Edits to a minibinder against a DUF501 domain-containing protein

A glutamate stood out at the centre of the binding site, on a helical face otherwise rich in alanine and valine. It belonged to the target, a DUF501 domain-containing protein from Actinomycetota, against which a 71-residue minibinder was edited. All structures and changes in binding described here were computed, and none was measured.

Target sequence: MTATQGSGASSSASSADADAVRRLIGRDPHAGFRVAVRCPFGAPAVIENAPVDEQGRPFPTREWLTCRVLATAVSRLEADGGVRMLEHDDLMAVPLAEAHARHQAVHDGHRVAGAGHPDHVKCLHAHLAFALAEGGNPVGDWIMDRTGAAWPPTCCAGDAP

Starting binder sequence: SDGSMTPEEIARLIEENLPYMTERDYAVIMAVLAFIEGKIAGDPDRADEWRRIGTDEFLRKIAEIRARAAR

Predicted starting complex, target first:
Amino acid sequence: MTATQGSGASSSASSADADAVRRLIGRDPHAGFRVAVRCPFGAPAVIENAPVDEQGRPFPTREWLTCRVLATAVSRLEADGGVRMLEHDDLMAVPLAEAHARHQAVHDGHRVAGAGHPDHVKCLHAHLAFALAEGGNPVGDWIMDRTGAAWPPTCCAGDAP
Amino acid sequence: SDGSMTPEEIARLIEENLPYMTERDYAVIMAVLAFIEGKIAGDPDRADEWRRIGTDEFLRKIAEIRARAAR
């Protein structure tokens, strides 16, 4: 995956984006979200939440995976024990710590999914979302290899209605 | 050698590649080096394995930084 868009790709969300995200996640997105990654069909695949909610409370999940095809595949992997599999894969220990460190560098010191330790995964959806938002990383590759889903997906737009 | 790097060798490579590193690159490298030290302290029976893993990932990161700079 090279680049998702040429120029002016990132911007504040439109009302159409808010409607699409609501359909994809089943609830209104928080104010101040932006679309971080679009699938090739234009649908939001990853959104980034604001660091705090409207009440000023910290928002621990910064990147949300909104592509339903990917989210469903990742949920299957989690149900099959994927979190523990990743945490116990010694070859992934450093890539996981690196992903957390990069997330900390851009998100006010918070690890992915609000993890308290660089060994902890907590949520594969959060890891895949962050990986896609930064143009790919080894943790995202690990997840994708085990889901059987493709990125870019062929059906993100078809999943909306 | 056993496939690991000494602290001096690591420091030299960081110094040689500083012109190509962002502040974020540097912060991540430092965090990972600290992580590996923690693994070694907490799992001394596998210290040589953790040193090799850390060396391999450090070198991979340096190569990524250089490849990005060359583009």

In the starting model, binder helix 2 lay along the target helix. Binder Arg24 met target Ala105, binder Val28 and Val32 flanked the central glutamate, Glu98, and binder Ile36 touched target Val94. Binder Phe35 sat between Ala93, Val94 and Ala97 of the target helix and Pro118 and Asp119 of a target loop. Binder Lys39 and Arg46 formed salt bridges with target Asp119 and Asp90, respectively. From binder helix 3, Trp50 rested on target Ala93, Glu57 lay against target Val94 and Pro95, and Arg60 paired with target Glu98. All edits refer to the binder, and the starting design was the first running best.

(1) Predicted binding by the p.Glu57Asn candidate trailed that of the running best. Binder Glu57 had contacted target Val94 and Pro95 while lying near the like charge of target Glu98. Asparagine removed that charge, but the candidate could not be placed reliably on the target. Relieving repulsion was apparently not enough, perhaps because the shorter side chain offered less packing surface. The edit was dropped.

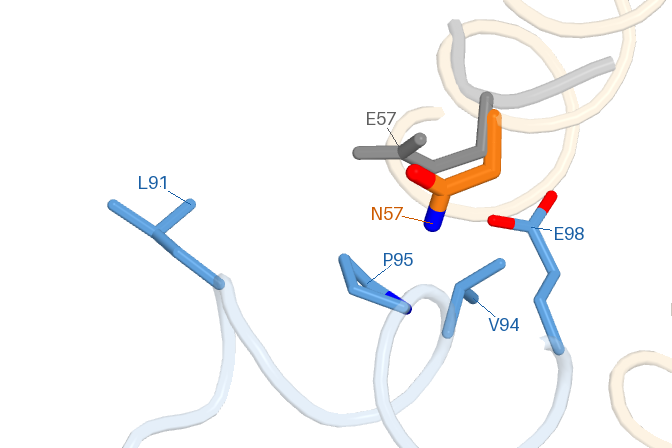
The p.Glu57Asn edit is overlaid on the earlier pose, with the old side chain in gray, the new one in orange and target Leu91, Val94, Pro95 and Glu98 in blue. In every panel, a dashed line is a polar contact in that particular model; only those that persist from model to model count as bonds in the text.

(2) When p.Arg24Asn and p.Ile36Asn were introduced, the modelled complex was weaker. These residues, three turns apart on binder helix 2, had rested against target Ala105 and Val94, respectively. No dependable arrangement emerged for the candidate. Short, polar asparagines may have suited those nonpolar partners poorly, although the two effects could not be separated. The starting design remained the running best.

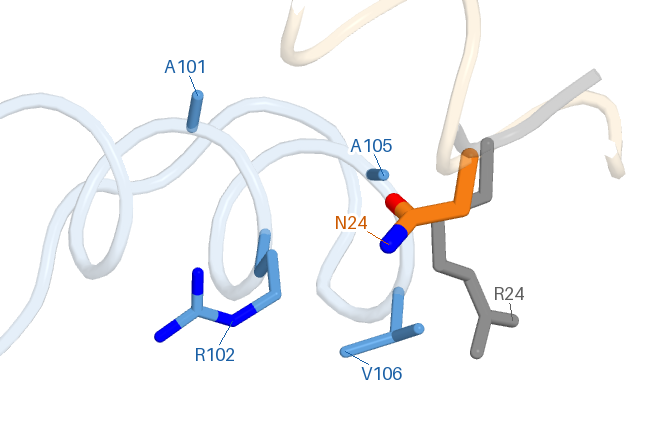
The p.Arg24Asn edit is superimposed on the earlier pose beside target Ala101, Arg102, Ala105 and Val106.

(3) For predicted binding, the pair p.Ile36Gln and p.Glu57Tyr was beneficial. Binder Gln36 gave up the contact with target Val94. Binder Tyr57 lost target Pro95 but kept Val94, and it both lay against target Glu98 and hydrogen-bonded to it. Elsewhere, binder Trp50 gained contact with target Asp90, binder Ile53 reached target Val94, and binder Lys61 formed a salt bridge with target Glu98, which binder Val28 no longer touched. Replacing a repelling carboxylate with an aromatic hydrogen-bond donor was a plausible explanation, though neither edit was tested alone. Both were carried forward.

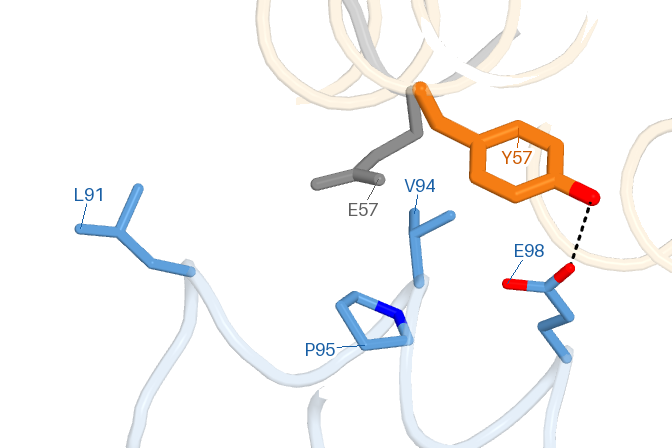
The p.Glu57Tyr edit is shown with target Leu91, Val94, Pro95 and Glu98.

(4) In the prediction, p.Ile53Lys seemed to hurt binding severely. Ile53, on binder helix 3, had nestled against target Asp90, Leu91 and Val94, whereas the lysine candidate had no well-defined position on the target. Although lysine could in principle have paired with the aspartate, placing a charge against leucine and valine probably cost more than it offered. Isoleucine was retained.

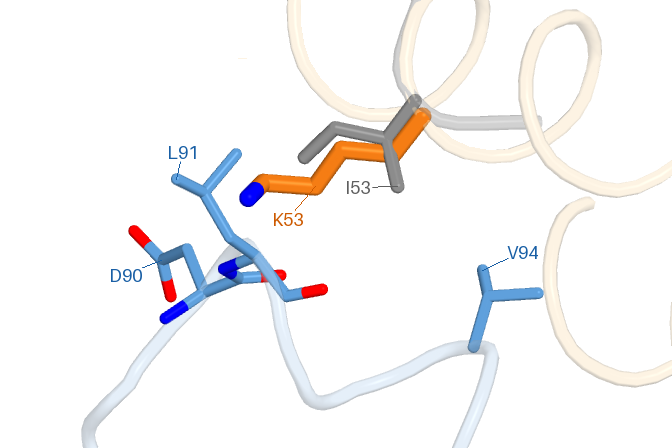
The p.Ile53Lys edit is overlaid on the earlier pose near target Asp90, Leu91 and Val94.

(5) Computed binding by the candidate carrying p.Phe35Tyr and p.Ile53Val fell far behind that of the running best. Binder Phe35 had filled the space between the target's helix and loop, and binder Ile53 had covered target Asp90, Leu91 and Val94. The new contacts could not be established. An added hydroxyl may have crowded the first site, or a lost carbon may have loosened the second. Neither edit was kept.

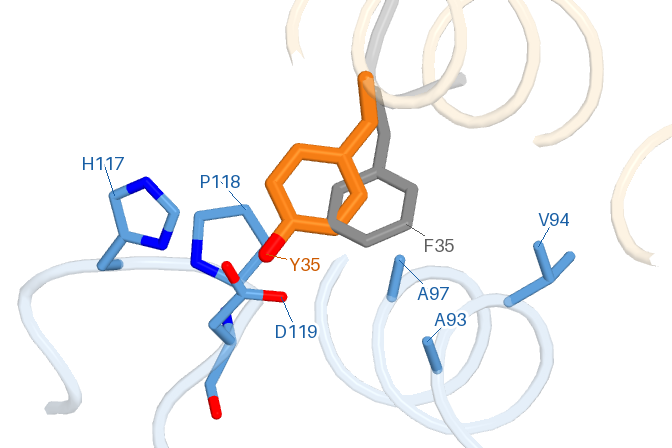
The p.Phe35Tyr edit is superimposed on the earlier pose among target Ala93, Val94, Ala97, His117, Pro118 and Asp119.

(6) With p.Phe35Tyr and p.Tyr57Phe, the complex was predicted to be much weaker. The pair added a hydroxyl to the binder ring beside target Pro118 and removed the one that let binder residue 57 hydrogen-bond to target Glu98. The resulting geometry was uncertain. A second large loss involving Tyr35 cast suspicion on that residue, but each had come with another edit. The running best stood.

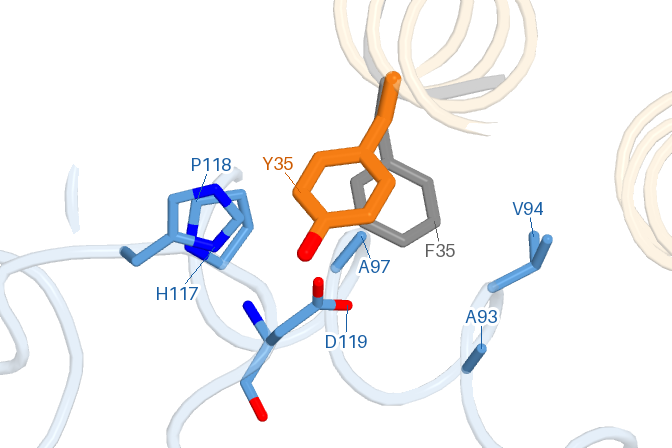
This candidate's p.Phe35Tyr edit is laid onto the earlier pose with target Ala93, Val94, Ala97, His117, Pro118 and Asp119.

(7) For modelled binding, p.Ala31Leu with p.Tyr57Leu was very harmful. Ala31, on binder helix 2, had only grazed target Ala101, while binder Tyr57 had engaged target Val94 and Glu98. No trustworthy complex was obtained. Leucine may have been too bulky at position 31, and at position 57 it could supply neither a ring nor a side-chain hydrogen bond. Both edits were discarded.

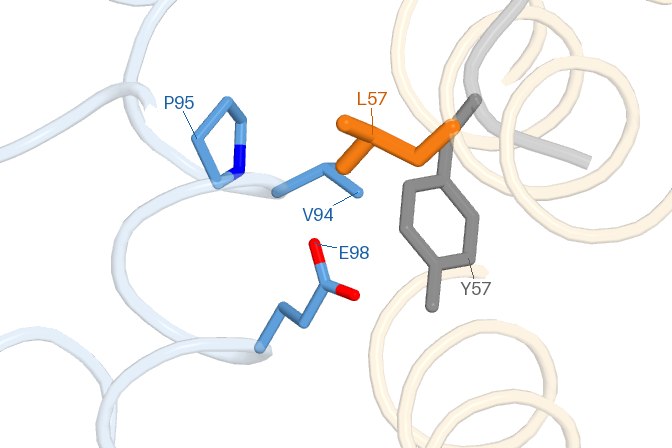
The p.Tyr57Leu edit is overlaid on the earlier pose beside target Val94, Pro95 and Glu98.

(8) On computation, p.Lys61His appeared to impair binding greatly. Lys61, on binder helix 3, had formed a salt bridge with target Glu98 despite lying near target Arg102. The histidine candidate could not be positioned with confidence. Histidine is shorter and mostly uncharged at neutral pH, so the result suggested that the salt bridge was worth more than any relief from the neighbouring positive charge. Lysine stayed.

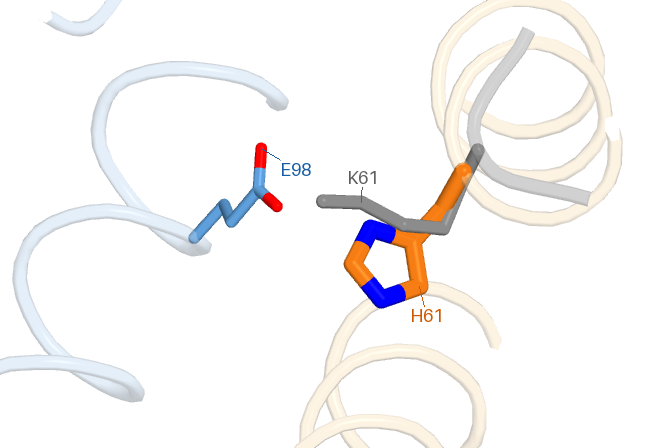
The p.Lys61His edit is superimposed on the earlier pose next to target Glu98.

(9) Predicted binding by the p.Tyr57Trp candidate surpassed that of the running best. Like tyrosine, binder Trp57 lay against target Val94 and Glu98 and hydrogen-bonded to the glutamate, while binder Ile53 lost its contact with target Asp90. The contacts alone therefore did not explain the gain. The larger indole may have covered the same patch more fully while still providing a donor. The edit was carried forward.

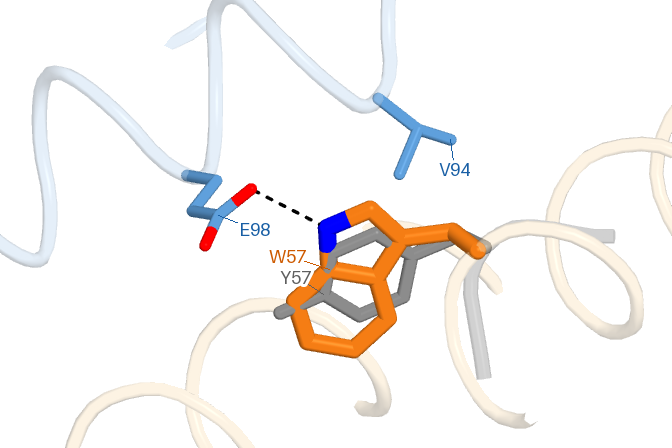
The p.Tyr57Trp edit is shown with target Val94 and Glu98.

(10) When p.Ile53Tyr and p.Lys61Tyr were introduced, the computed complex was far weaker. On either side of binder Trp57, Ile53 had contacted target Leu91 and Val94, and Lys61 had paired with target Glu98. The candidate's placement was unresolved. Large rings on three successive turns may have crowded the interface, and the positive charge facing the glutamate was also gone. Neither edit was adopted.

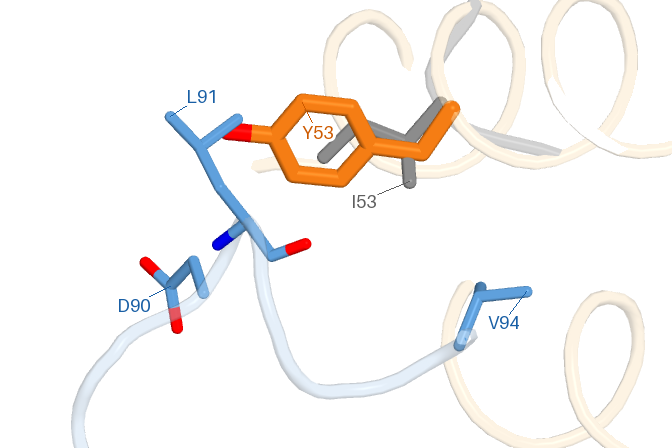
The p.Ile53Tyr edit is laid onto the earlier pose near target Asp90, Leu91 and Val94.

(11) For expected binding, p.Ala31Asp was strongly detrimental. Binder Ala31 had made only glancing contact with target Ala101, yet the aspartate candidate yielded no reliable bound structure. A carboxylate there may have lacked room or been shielded from water without a compensating charge. A residue with little contact was thus not necessarily free to change. Alanine was retained.

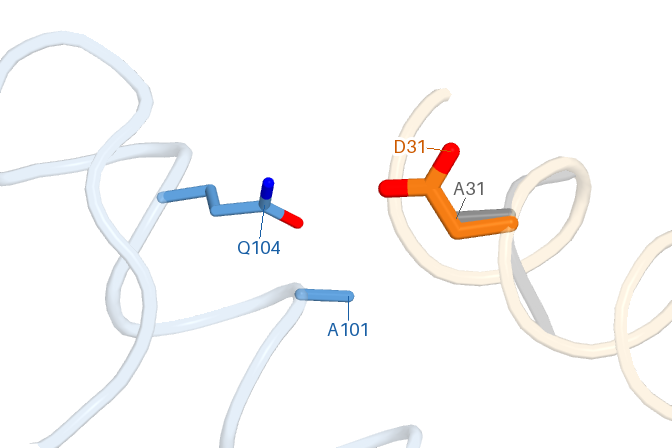
The p.Ala31Asp edit is overlaid on the earlier pose beside target Ala101 and Gln104.

(12) In the model, p.Arg24Pro with p.Glu64Arg seemed to hurt binding. Binder Arg24 had lain across target Ala105 and Val106, whereas proline only brushed Ala105. On binder helix 3, Arg64 gained a salt bridge with target Glu98, where Glu64 had had no stable partner. The new ion pair apparently did not offset the lost packing or any strain from proline in helix 2. Both edits were set aside.

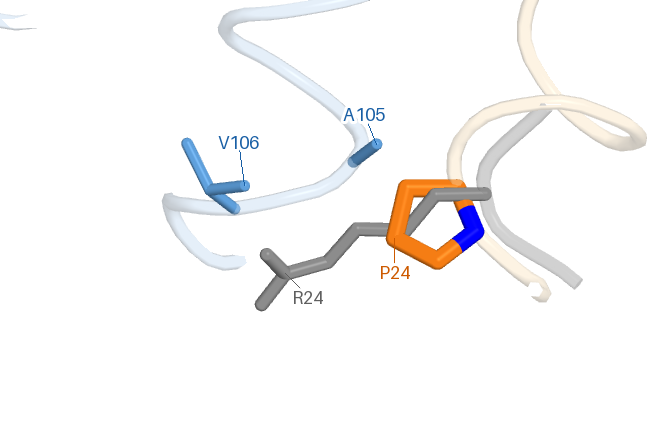
The p.Arg24Pro edit is shown with target Ala105 and Val106.

(13) Modelled binding by the p.Arg24Gly and p.Val32Leu candidate fell short of the running best. Binder Gly24 lost target Val106 and scarcely reached Ala105. Binder Leu32 kept the valine's contact with target Glu98 and added Ala97. Once again, a new contact did not secure a gain, possibly because glycine removed packing surface and made the helix more flexible. The running best was unchanged.

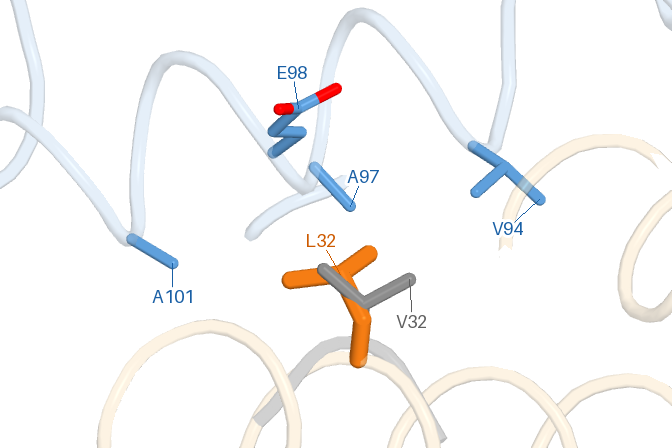
The p.Val32Leu edit is shown with target Val94, Ala97, Glu98 and Ala101.

(14) With p.Gly3Asp and p.Gln36Ile, the predicted complex was tighter. Binder position 3, in a loop, had no persistent target contact before or after. The restored binder Ile36 lightly touched target Val94, which glutamine had not, and binder Trp50 lost contact with target Asp90. These small differences did not clearly explain the improvement, and neither edit could be credited alone. Both were carried forward.

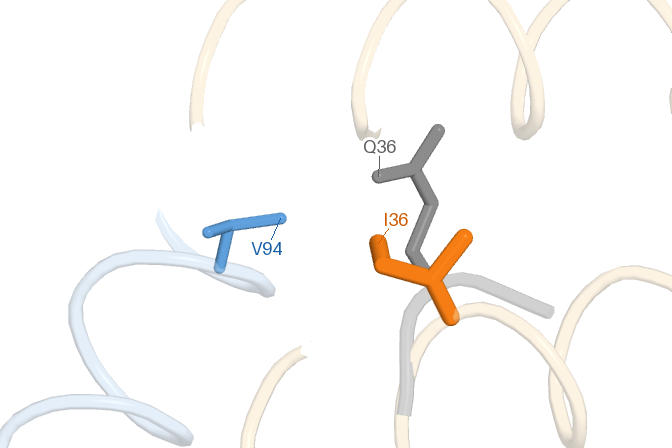
The p.Gln36Ile edit is shown with target Val94.

(15) For computed binding, p.Trp57Ile with p.Lys61Leu was highly damaging. Binder Trp57 and Lys61 had supplied a hydrogen bond and a salt bridge to target Glu98, and neither aliphatic replacement could do the same. No credible binding geometry was found, consistent with the carboxylate needing polar partners. Both edits were rejected.

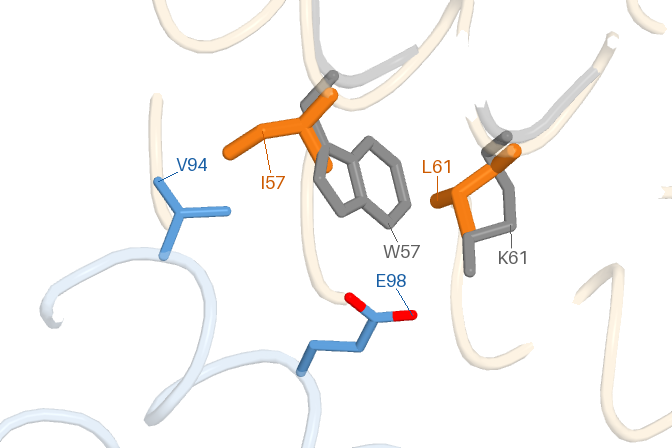
The p.Trp57Ile and p.Lys61Leu edits are superimposed on the earlier pose with target Val94 and Glu98.

(16) As predicted, the pair p.Phe35Asn and p.Arg46Leu appeared to weaken modelled binding sharply. Binder Phe35 had bridged the target's helix and loop, and Arg46, in a binder loop, had paired with target Asp90. The candidate's contacts remained uncertain. Loss of the ring, the salt bridge or both could have been responsible, and neither edit was kept.

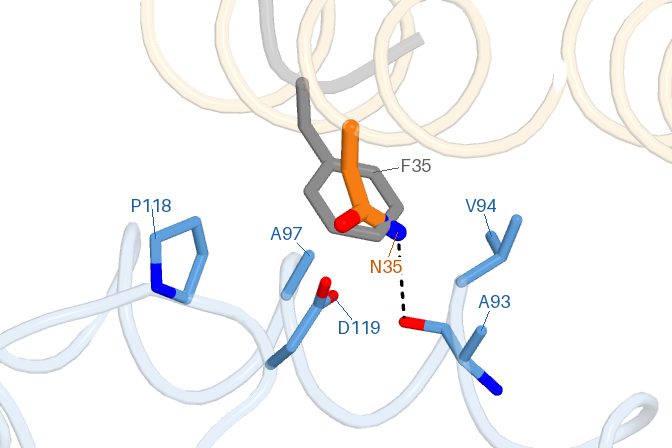
The p.Phe35Asn edit is shown with target Ala93, Val94, Ala97, Pro118 and Asp119.

(17) Predicted binding by the p.Phe35Ala and p.Lys61Val candidate lagged far behind that of the running best. Of the phenylalanine's partners, binder Ala35 retained only target Pro118, and binder Val61 offered no steady contact in place of the salt bridge to target Glu98. Binder Val32 and Trp50 gained contacts with target Ala97 and Asp90, respectively, but these evidently did not compensate. The edits were dropped.

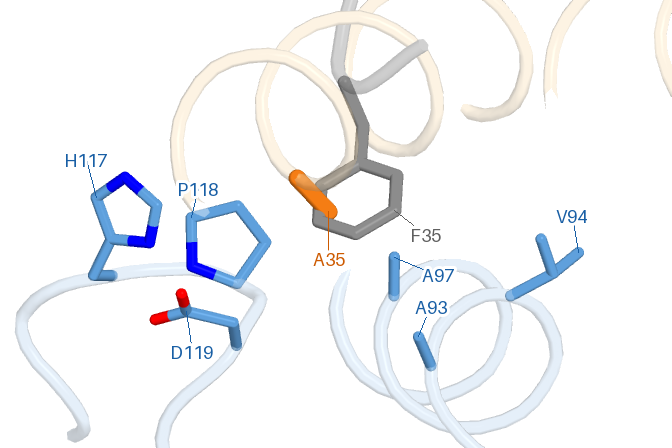
The p.Phe35Ala edit is shown with target Ala93, Val94, Ala97, His117, Pro118 and Asp119.

Candidate 14 was the best overall. It differed from the start by p.Gly3Asp and p.Glu57Trp, position 36 having returned to isoleucine. Its interface was modelled with confidence, and its predicted binding was far better than that of the starting design.

Final binder sequence: SDDSMTPEEIARLIEENLPYMTERDYAVIMAVLAFIEGKIAGDPDRADEWRRIGTDWFLRKIAEIRARAAR

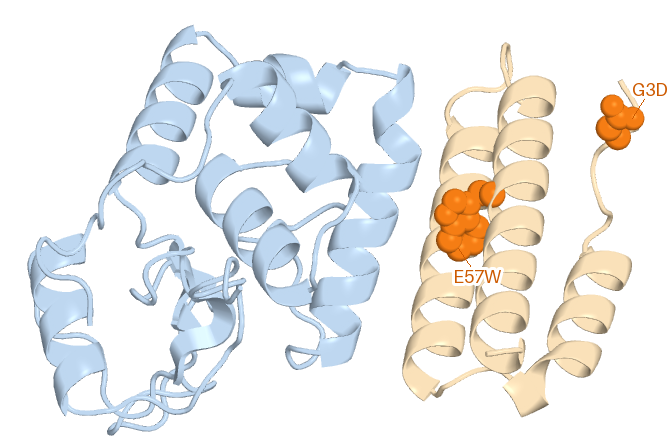
The final complex is shown with the target in pale blue, the binder in pale orange and the side chains that differ from the start as orange spheres.

The predictions favored a binder that covered target Val94 with nonpolar surface and gave target Glu98 polar partners. On binder helix 3, this meant an aromatic hydrogen-bond donor at position 57, with tryptophan preferred to tyrosine, flanked by hydrophobic Ile53 and positively charged Lys61. Single edits supported all three choices. On binder helix 2, the predictions favored phenylalanine at 35 between the target's helix and loop, and a long arginine at 24 over target Ala105 and Val106, although that evidence came only from paired edits. Binder Val28, Val32 and Trp50 completed the packing, while binder Lys39 and Arg46 paired with target Asp119 and Asp90. The predictions disfavored lysine at binder position 53, aspartate in place of the small Ala31, a short polar residue at 57 and loss of the charge at 61, and added contacts elsewhere did not rescue candidates that gave up Arg24, Phe35 or Lys61.